Target: DUF4936 domain-containing protein, from Aquitalea (the sequence may be one domain of it): MISDFALLQSLQTIEESQPMSCELYVYYKICPEQAPLLLPRLRQMQAGLSAHGVQASLLCRQDEAQQDGLHTWMEVYRQVSDARMFTRQLQQALCDCGLDQVLTARHAEWFVPVAGEERQSRRRE
Starting binder, a 63-residue minibinder: EVFRAGNRTWAIKRKRKDGYYYAYLYEIKGDRLQELDINRAASKRMHELVVEGFKDYAEAKAQ

Structure prediction before any mutation:
């Protein structure tokens, strides 16, 4: 008699496999003269990371270049389910795209959904 | 904490300030310290995951 051990095992592990989705925000100053070199590499890096289910985007702060000649760029990564793995993957991706020696003083901040965020209606529509 | 992985020397600095946990990843190249990442988390759990991710990266580079 072969029973459904695999089915029972998957049911028992469902709750433990629901990690909280995280977001990572990485920002730094960019010299505008380097932007044409950096932008394609950053987009290549983010495309590779997005293949793993992470939603990536690249933003820049409006008007900051007028204050000190530097732009502030921000990488945004959403739907990160494994912060430990993503931390390794991001550093590896930086290295693979030749960015780890060029982008210095990267500041990264982790955020999680505010408690009860899922109670709000789906605003996607 | 300073450690070696492969032929490279790495450092992770931890700091708690204003209720946040900071992790700094550095590579030491001779007498120079190259800052690779500064990571901030509000929870100790997330901070520990980040530190372990930095170590995982350093070990992967040793391969």
């Amino acid at each position: 008699m072969i029973s459904d051990f695999a089915l029972l095992q998957s049911l028992q592990t469902i709750e433990e496999s629901q990690p909280m989705s995280c977001e990572l925000y990485v920002y730094y100053k960019i010299c505008p003269e380097q932007a044409p070199l950096l932008l394609p590499r950053l987009r290549q890096m983010q495309a590779g990371l997005s293949a793993h289910g992470v939603q990536a985007s690249l933003l820049c702060r409006q008007d900051e270049a007028q204050q000190d000649g530097l732009h502030t760029w921000m990488e945004v990564y959403r739907q990160v389910s494994d912060a430990r793995m993503f931390t390794r993957q991001l550093q590896q991706a930086l290295c693979d795209c030749g960015l780890d020696q060029v982008l210095t003083a990267r500041h990264a901040e982790w955020f999680v959904p505010v408690a009860g965020e899922e109670r709000q209606s789906r605003r996607r529509e | 904490e300073v450690f070696r992985a492969g032929n490279r020397t790495w450092a992770i600095k931890r700091k708690r300030k204003d209720g946040y946990y900071y992790a700094y990843l550095y590579e030491i190249k001779g007498d120079r310290l190259q800052e690779l990442d500064i990571n901030r988390a509000a929870s100790k759990r997330m901070h520990e995951l980040v530190v372990e991710g930095f170590k995982d990266y350093a070990e992967a580079k040793a391969q």

Everything below about structure or binding is predicted from computed models of the binder on its target; none of it was measured.

### D37→M

D37→M is predicted to make binding much stronger, so this variant becomes the reference. Position 37 is on the binder's fourth strand, which lies along the target's 104–110 stretch. In the starting design, D37 hydrogen-bonds to the target's Q91. M37 gives that up and instead packs against the target's V26 and R106. Nearby, the backbone of L36 gains a hydrogen bond with the target's A105, and E52 gains a salt bridge with the target's R84, while R40 loses a backbone hydrogen bond with W110. My inference is that the aspartate's charge was a poor fit here, costing more than its hydrogen bond returned.

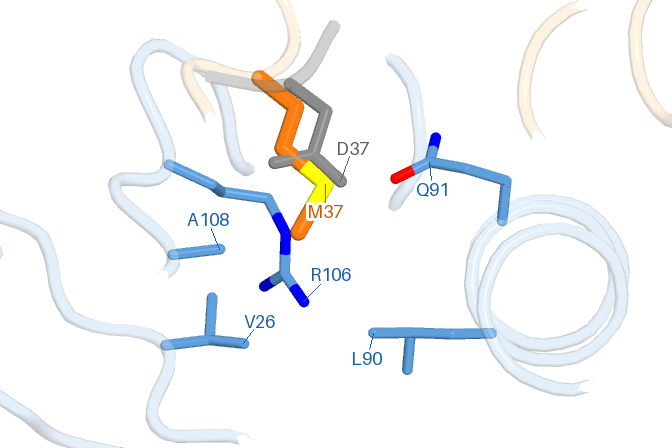
Close-up of D37→M, with the old side chain in gray, the new one in orange and the target's V26, L90, Q91, R106 and A108 in blue. Only one of the repeated predictions is pictured each time, with dashes for its possible hydrogen bonds; the description keeps to bonds found in a majority of the models.

### L36→E

The L36→E substitution is predicted to reduce affinity for the target severely, and the reference stays as it was. L36 is next door on the same strand, where its backbone hydrogen-bonds with the target's A105 and R106. With glutamate there, the model no longer settles on a clear placement for the binder, so there are no new contacts to read. A likely reason is that this spot suits a nonpolar side chain and glutamate brings a charge.

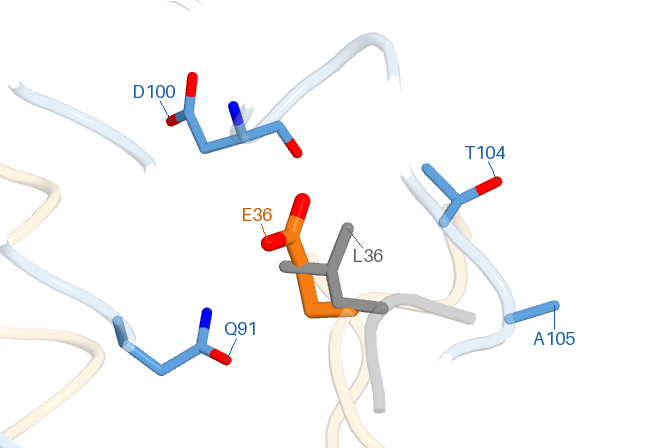
Close-up of L36→E, the variant laid onto the earlier design's pose, with the target's Q91, D100, T104 and A105.

### L36→Y

With L36→Y in place, predicted binding falls sharply, and the edit is not kept. The backbone hydrogen bonds from position 36 to the target's A105 and R106 disappear. Y36 makes only glancing contact with several target residues, among them Q91, D100 and T104. Elsewhere, the binder's R8 loses its salt bridge with the target's D100 and L25 loses its packing on Q91, while M37 trades V26 for A108. Tyrosine is much less polar than glutamate but bigger than leucine, so size is the probable problem this time.

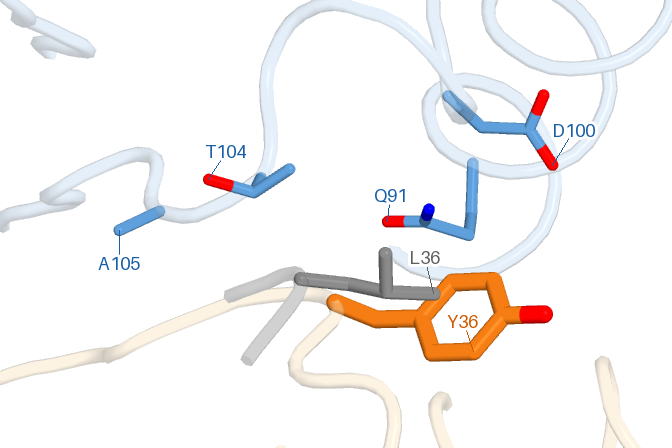
Close-up of L36→Y, with the target's Q91, D100, T104 and A105.

### L49→W

L49→W is predicted to make binding much weaker, so the reference carries on unchanged. L49 is on the binder's first helix and packs on the target's A83 and R84. The tryptophan variant has no well-defined modeled pose, which leaves its own contacts unknown. Tryptophan is far larger than leucine, and the simplest inference is that there isn't room for it against this part of the target.

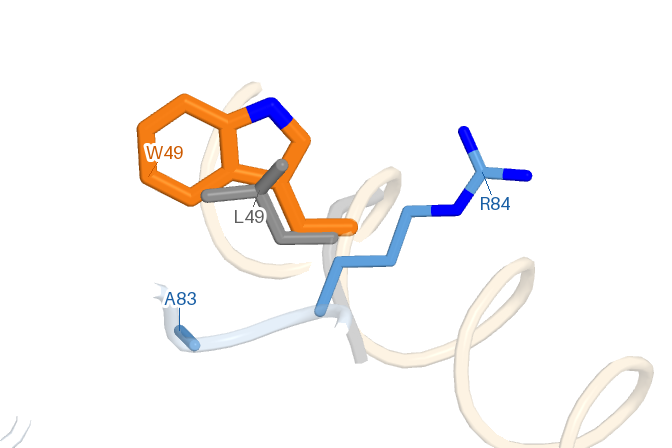
Close-up of L49→W, the variant laid onto the earlier design's pose, with the target's A83 and R84.

### D56→Y

The D56→Y substitution is predicted to reduce affinity for the target by a wide margin, and it is dropped. D56 sits near the end of the same helix, facing two target arginines: it forms a salt bridge with R84 and packs on R88. Tyrosine can't supply the negative charge for that salt bridge, which probably matters a lot beside two positive residues. The model can't place this variant with any certainty, so what Y56 touches instead is an open question.

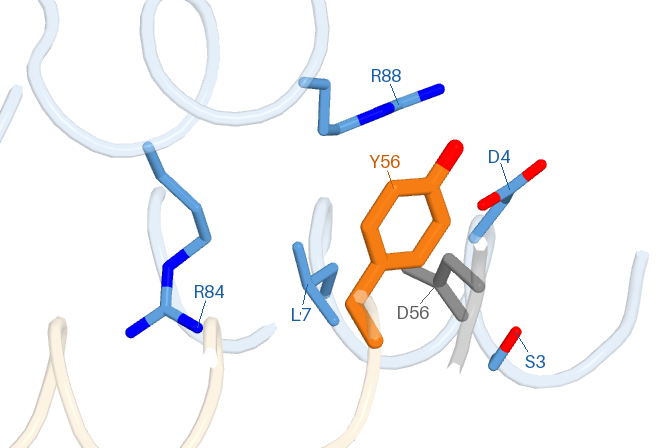
Close-up of D56→Y, with the target's S3, D4, L7, R84 and R88.

### E27→L

With E27→L in place, binding is predicted to fall, a plain loss rather than a collapse, and the reference stands. E27 is on the binder's third strand, at the fringe of the interface, where it just reaches the target's Q101. L27 keeps no lasting contact with the target. Three contacts also go missing elsewhere: R8's salt bridge with D100, I38's packing on A105, and N39's hydrogen bond to W110. A greasy side chain has little to offer a polar neighbor like Q101, which may be part of the reason.

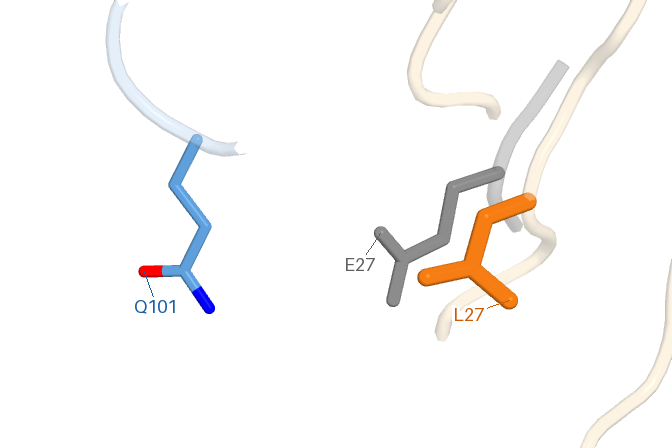
Close-up of E27→L, with the target's Q101.

### V50→I

V50→I is predicted to make binding weaker, again by a plain margin, so valine stays. V50 is on the helix and packs on the target's W110. I50 packs on the same tryptophan, and no other contact changes, so the contacts don't explain the drop. Isoleucine is only slightly larger than valine; if size is the cause, the fit here must be tight.

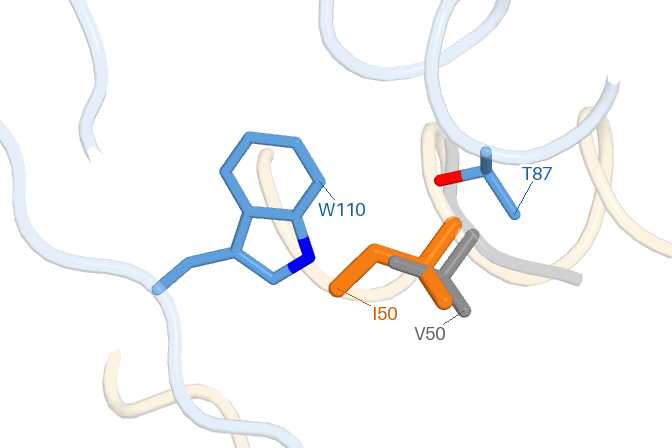
Close-up of V50→I, with the target's T87 and W110.

### M37→S

The M37→S substitution is predicted to be about neutral for affinity, and the reference keeps its methionine. S37 loses the packing on the target's V26 and R106, keeping only light contact with Q91 and R106. In partial exchange, R40 regains a backbone hydrogen bond with W110 and M46 packs on C22. This helps in reading the first variant: a small uncharged residue does about as well as methionine, so removing the aspartate may have mattered more than the new packing.

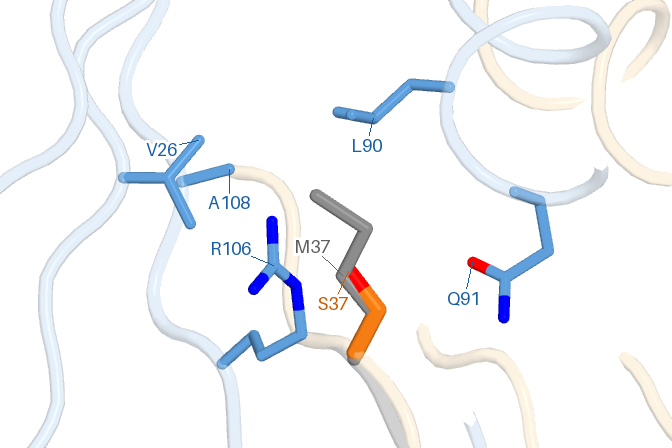
Close-up of M37→S, with the target's V26, L90, Q91, R106 and A108.

### D56→R

With D56→R in place, predicted binding falls a long way, and aspartate remains in the reference. R56 still packs on the target's R88, but it puts a positive charge close to R84, where there used to be a salt bridge. The neighboring E52 loses its own salt bridge with R84 as well. Like charges repel, so the likely explanation is simple electrostatics.

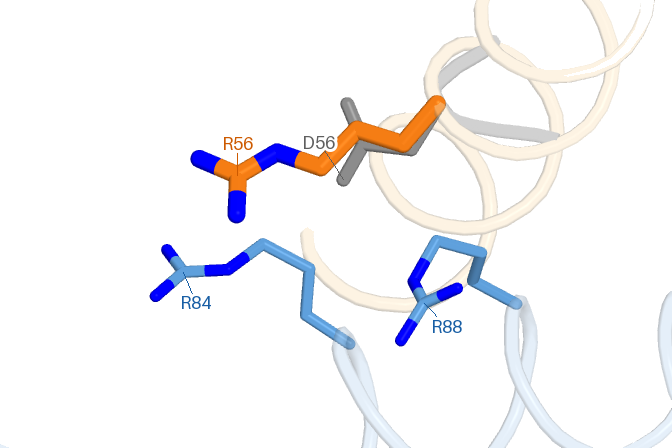
Close-up of D56→R, with the target's R84 and R88.

### Q34→I

Q34→I is predicted to make binding no different, give or take, so the edit isn't carried forward. Q34 is on the fourth strand and packs on the target's T104; I34 does the same. Around it, M37 picks up packing on A108, L36 loses its backbone hydrogen bond with A105, and E27 ends up near the target's D100, negative beside negative. Since both side chains cover T104, the contact there seems not to depend on glutamine's polar group.

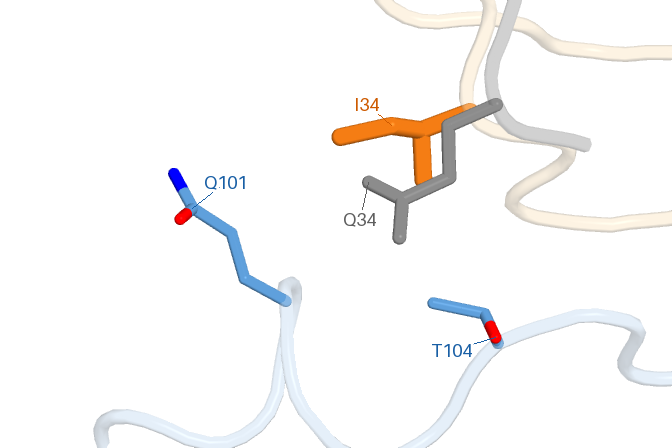
Close-up of Q34→I, with the target's Q101 and T104.

### E52→D

The E52→D substitution is predicted to be roughly neutral with respect to affinity for the target, and glutamate stays. E52 is on the helix, packing on the target's R84 and forming a salt bridge with it. D52 does both as well, although N39's hydrogen bond to W110 is lost elsewhere. Aspartate is shorter but has the same negative charge, which is probably what counts opposite an arginine.

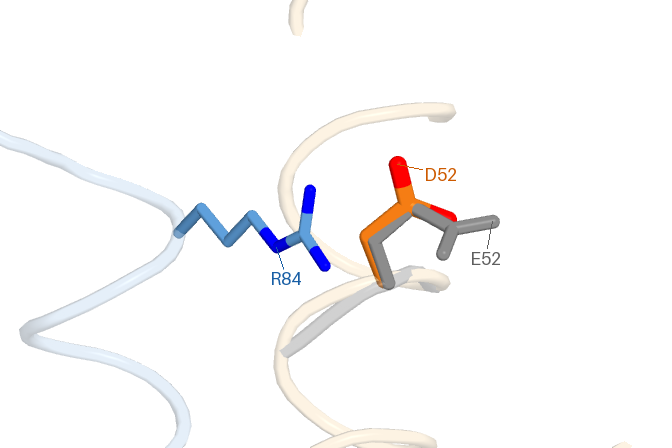
Close-up of E52→D, with the target's R84.

### G53→N

With G53→N in place, predicted binding drops drastically, and the reference is unchanged. G53 is on the face of the helix nearest the target, only lightly touching R84, T87 and R88. It would be easy to overlook, since it contributes so little contact itself. With asparagine, the model loses any definite pose. Glycine has no side chain, so the probable issue is that anything added here takes up space the close approach of the helix needs.

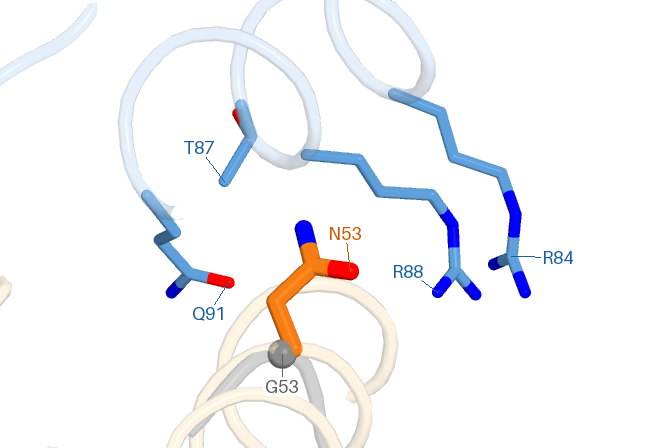
Close-up of G53→N, with the target's R84, T87, R88 and Q91.

### D56→Q

D56→Q is predicted to make binding much weaker, so D56 is kept once more. Q56 is close to aspartate in character, polar and not much larger, and it packs on both target arginines, R84 and R88. What it lacks is the charge, and the salt bridge with R84 goes. Other contacts shift too: R45 gains a salt bridge with the target's E15, while R8's with D100, M37's packing on V26 and I38's on A105 are lost. Alongside the tyrosine and arginine variants, this suggests that the negative charge itself is what matters.

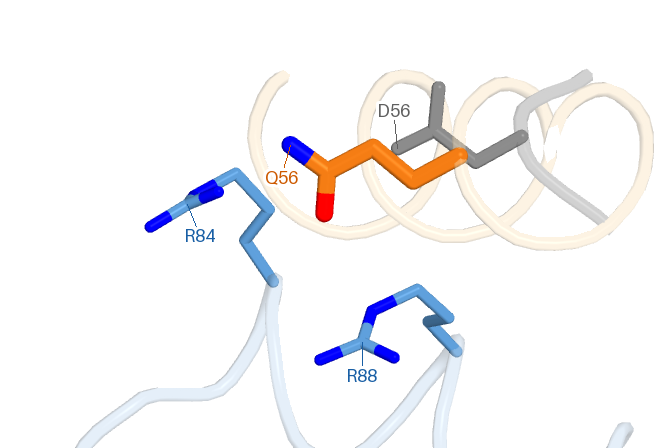
Close-up of D56→Q, with the target's R84 and R88.

### E27→Q

The E27→Q substitution is predicted to be close to neutral for affinity, and glutamate stays in the reference. Q27 forms a hydrogen bond to the target's Q101, which E27 only brushed against. M37 also gains packing on A108, but R8 loses its salt bridge with D100. Leucine at this position was predicted to be worse, so a polar side chain seems to be enough here, charged or not.

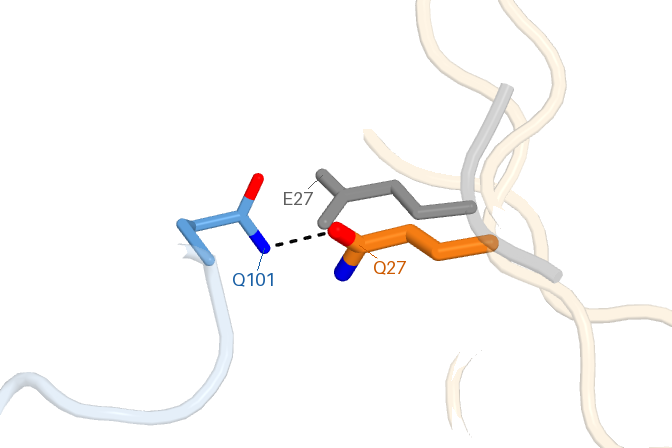
Close-up of E27→Q, with the target's Q101.

### Y57→H

With Y57→H in place, binding is predicted to fall by a plain amount, so tyrosine stays. Y57 is near the end of the helix and packs on the target's R88, Q91 and Q92. H57 touches the same three, and there are even gains nearby: M37 packs on A108 and F54 on Q91. The list of contacts therefore doesn't account for the loss. Histidine's ring is smaller and more polar than tyrosine's, so it may simply cover this patch less well.

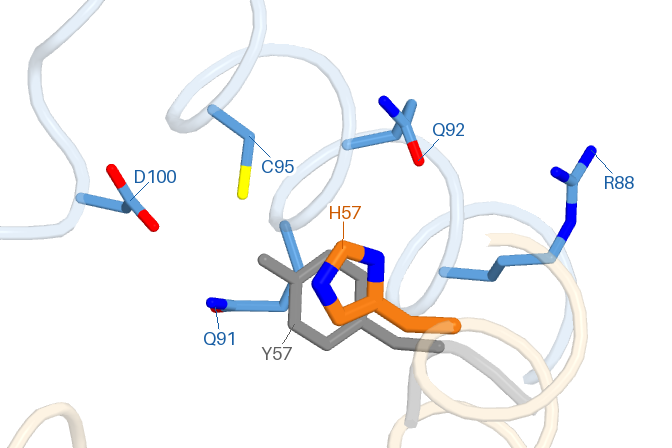
Close-up of Y57→H, with the target's R88, Q91, Q92, C95 and D100.

### V50→R

V50→R is predicted to make binding far weaker, and the reference keeps its valine. In the reference, V50 packs on the target's W110. Arginine is long and charged where valine is compact and nonpolar, and the variant has no reliable modeled pose. The inference is that this spot against W110 can't accommodate such a side chain.

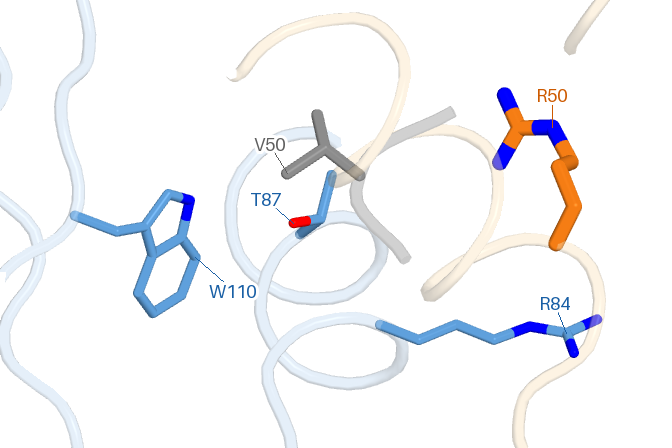
Close-up of V50→R, the variant laid onto the earlier design's pose, with the target's R84, T87 and W110.

### E35→L

The E35→L substitution is predicted to enhance affinity for the target, a plain gain, and the variant becomes the new reference, carrying M37 and L35 together. E35 is on the fourth strand, where its backbone hydrogen-bonds with the target's A105. L35 keeps that bond and adds side-chain packing on the same alanine. M37 moves from V26 to A108, while R8's salt bridge with D100 and L25's packing on Q91 are lost. A nonpolar side chain against an alanine is a sensible match, and probably part of the gain.

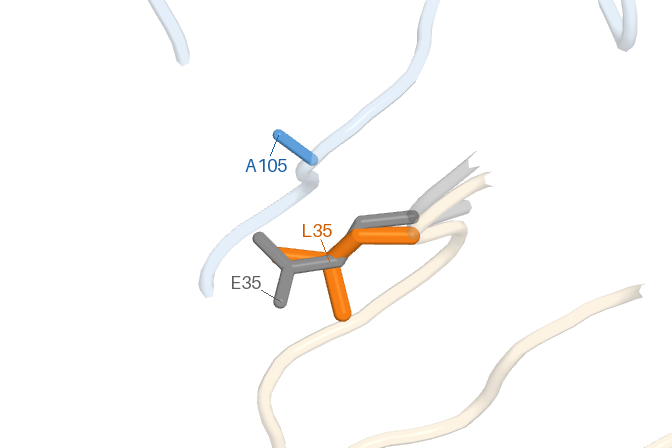
Close-up of E35→L, with the target's A105.

### L49→A

With L49→A in place, predicted binding stays about level, so leucine is kept. A49 still packs on the target's A83 and R84, like the leucine before it. Taken with the tryptophan variant, this suggests that position 49 has room for a small or medium side chain but not a very large one.

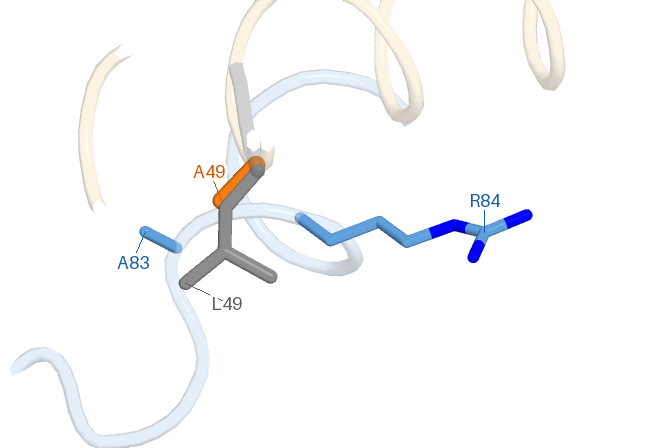
Close-up of L49→A, with the target's A83 and R84.

### Where the design ends up

The best design by prediction carries two edits, D37→M and E35→L, and is expected to bind far better than the starting one: EVFRAGNRTWAIKRKRKDGYYYAYLYEIKGDRLQLLMINRAASKRMHELVVEGFKDYAEAKAQ

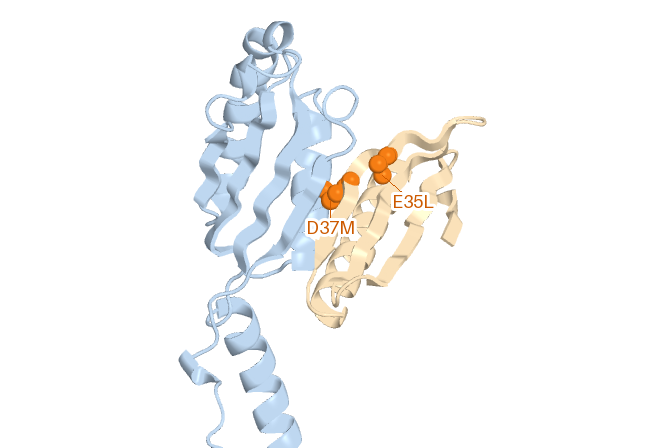
The whole final complex, with the target in pale blue, the binder in pale orange and the side chains that differ from the start as orange spheres.

### What this target wants from a binder

The predictions favor two surfaces working together: a strand laid along the target's 104–110 stretch, and a helix over its A83–Q92 region and W110.

On the strand, backbone hydrogen bonds with A105, R106, A108 and W110 do much of the holding, and the side chains need to suit them. Position 36 favors leucine; charged glutamate and bulky tyrosine both fare very badly. Position 35 gains from a nonpolar side chain against A105. At 37, avoid aspartate; methionine and serine come out about equal. Position 34 accepts glutamine or isoleucine over T104.

On the helix, charge and size both matter. Keep an aspartate at 56 opposite R84 and R88, since tyrosine, arginine and glutamine all lose heavily. Keep an acid at 52, where glutamate and aspartate do about equally well. Against W110, position 50 favors valine over slightly larger isoleucine and, above all, over arginine. Leave G53 bare, keep 49 no larger than leucine, and prefer tyrosine to histidine at 57.

At the edge, position 27 favors a polar side chain near Q101. I38, N39, R40 and M46 also contact the target, but no variant changes them, so their importance is untested even by prediction.

The broader lesson is that contact counts alone can mislead. V50→I and Y57→H keep their contacts and are still predicted to lose, while M37→S gives up packing at almost no predicted cost.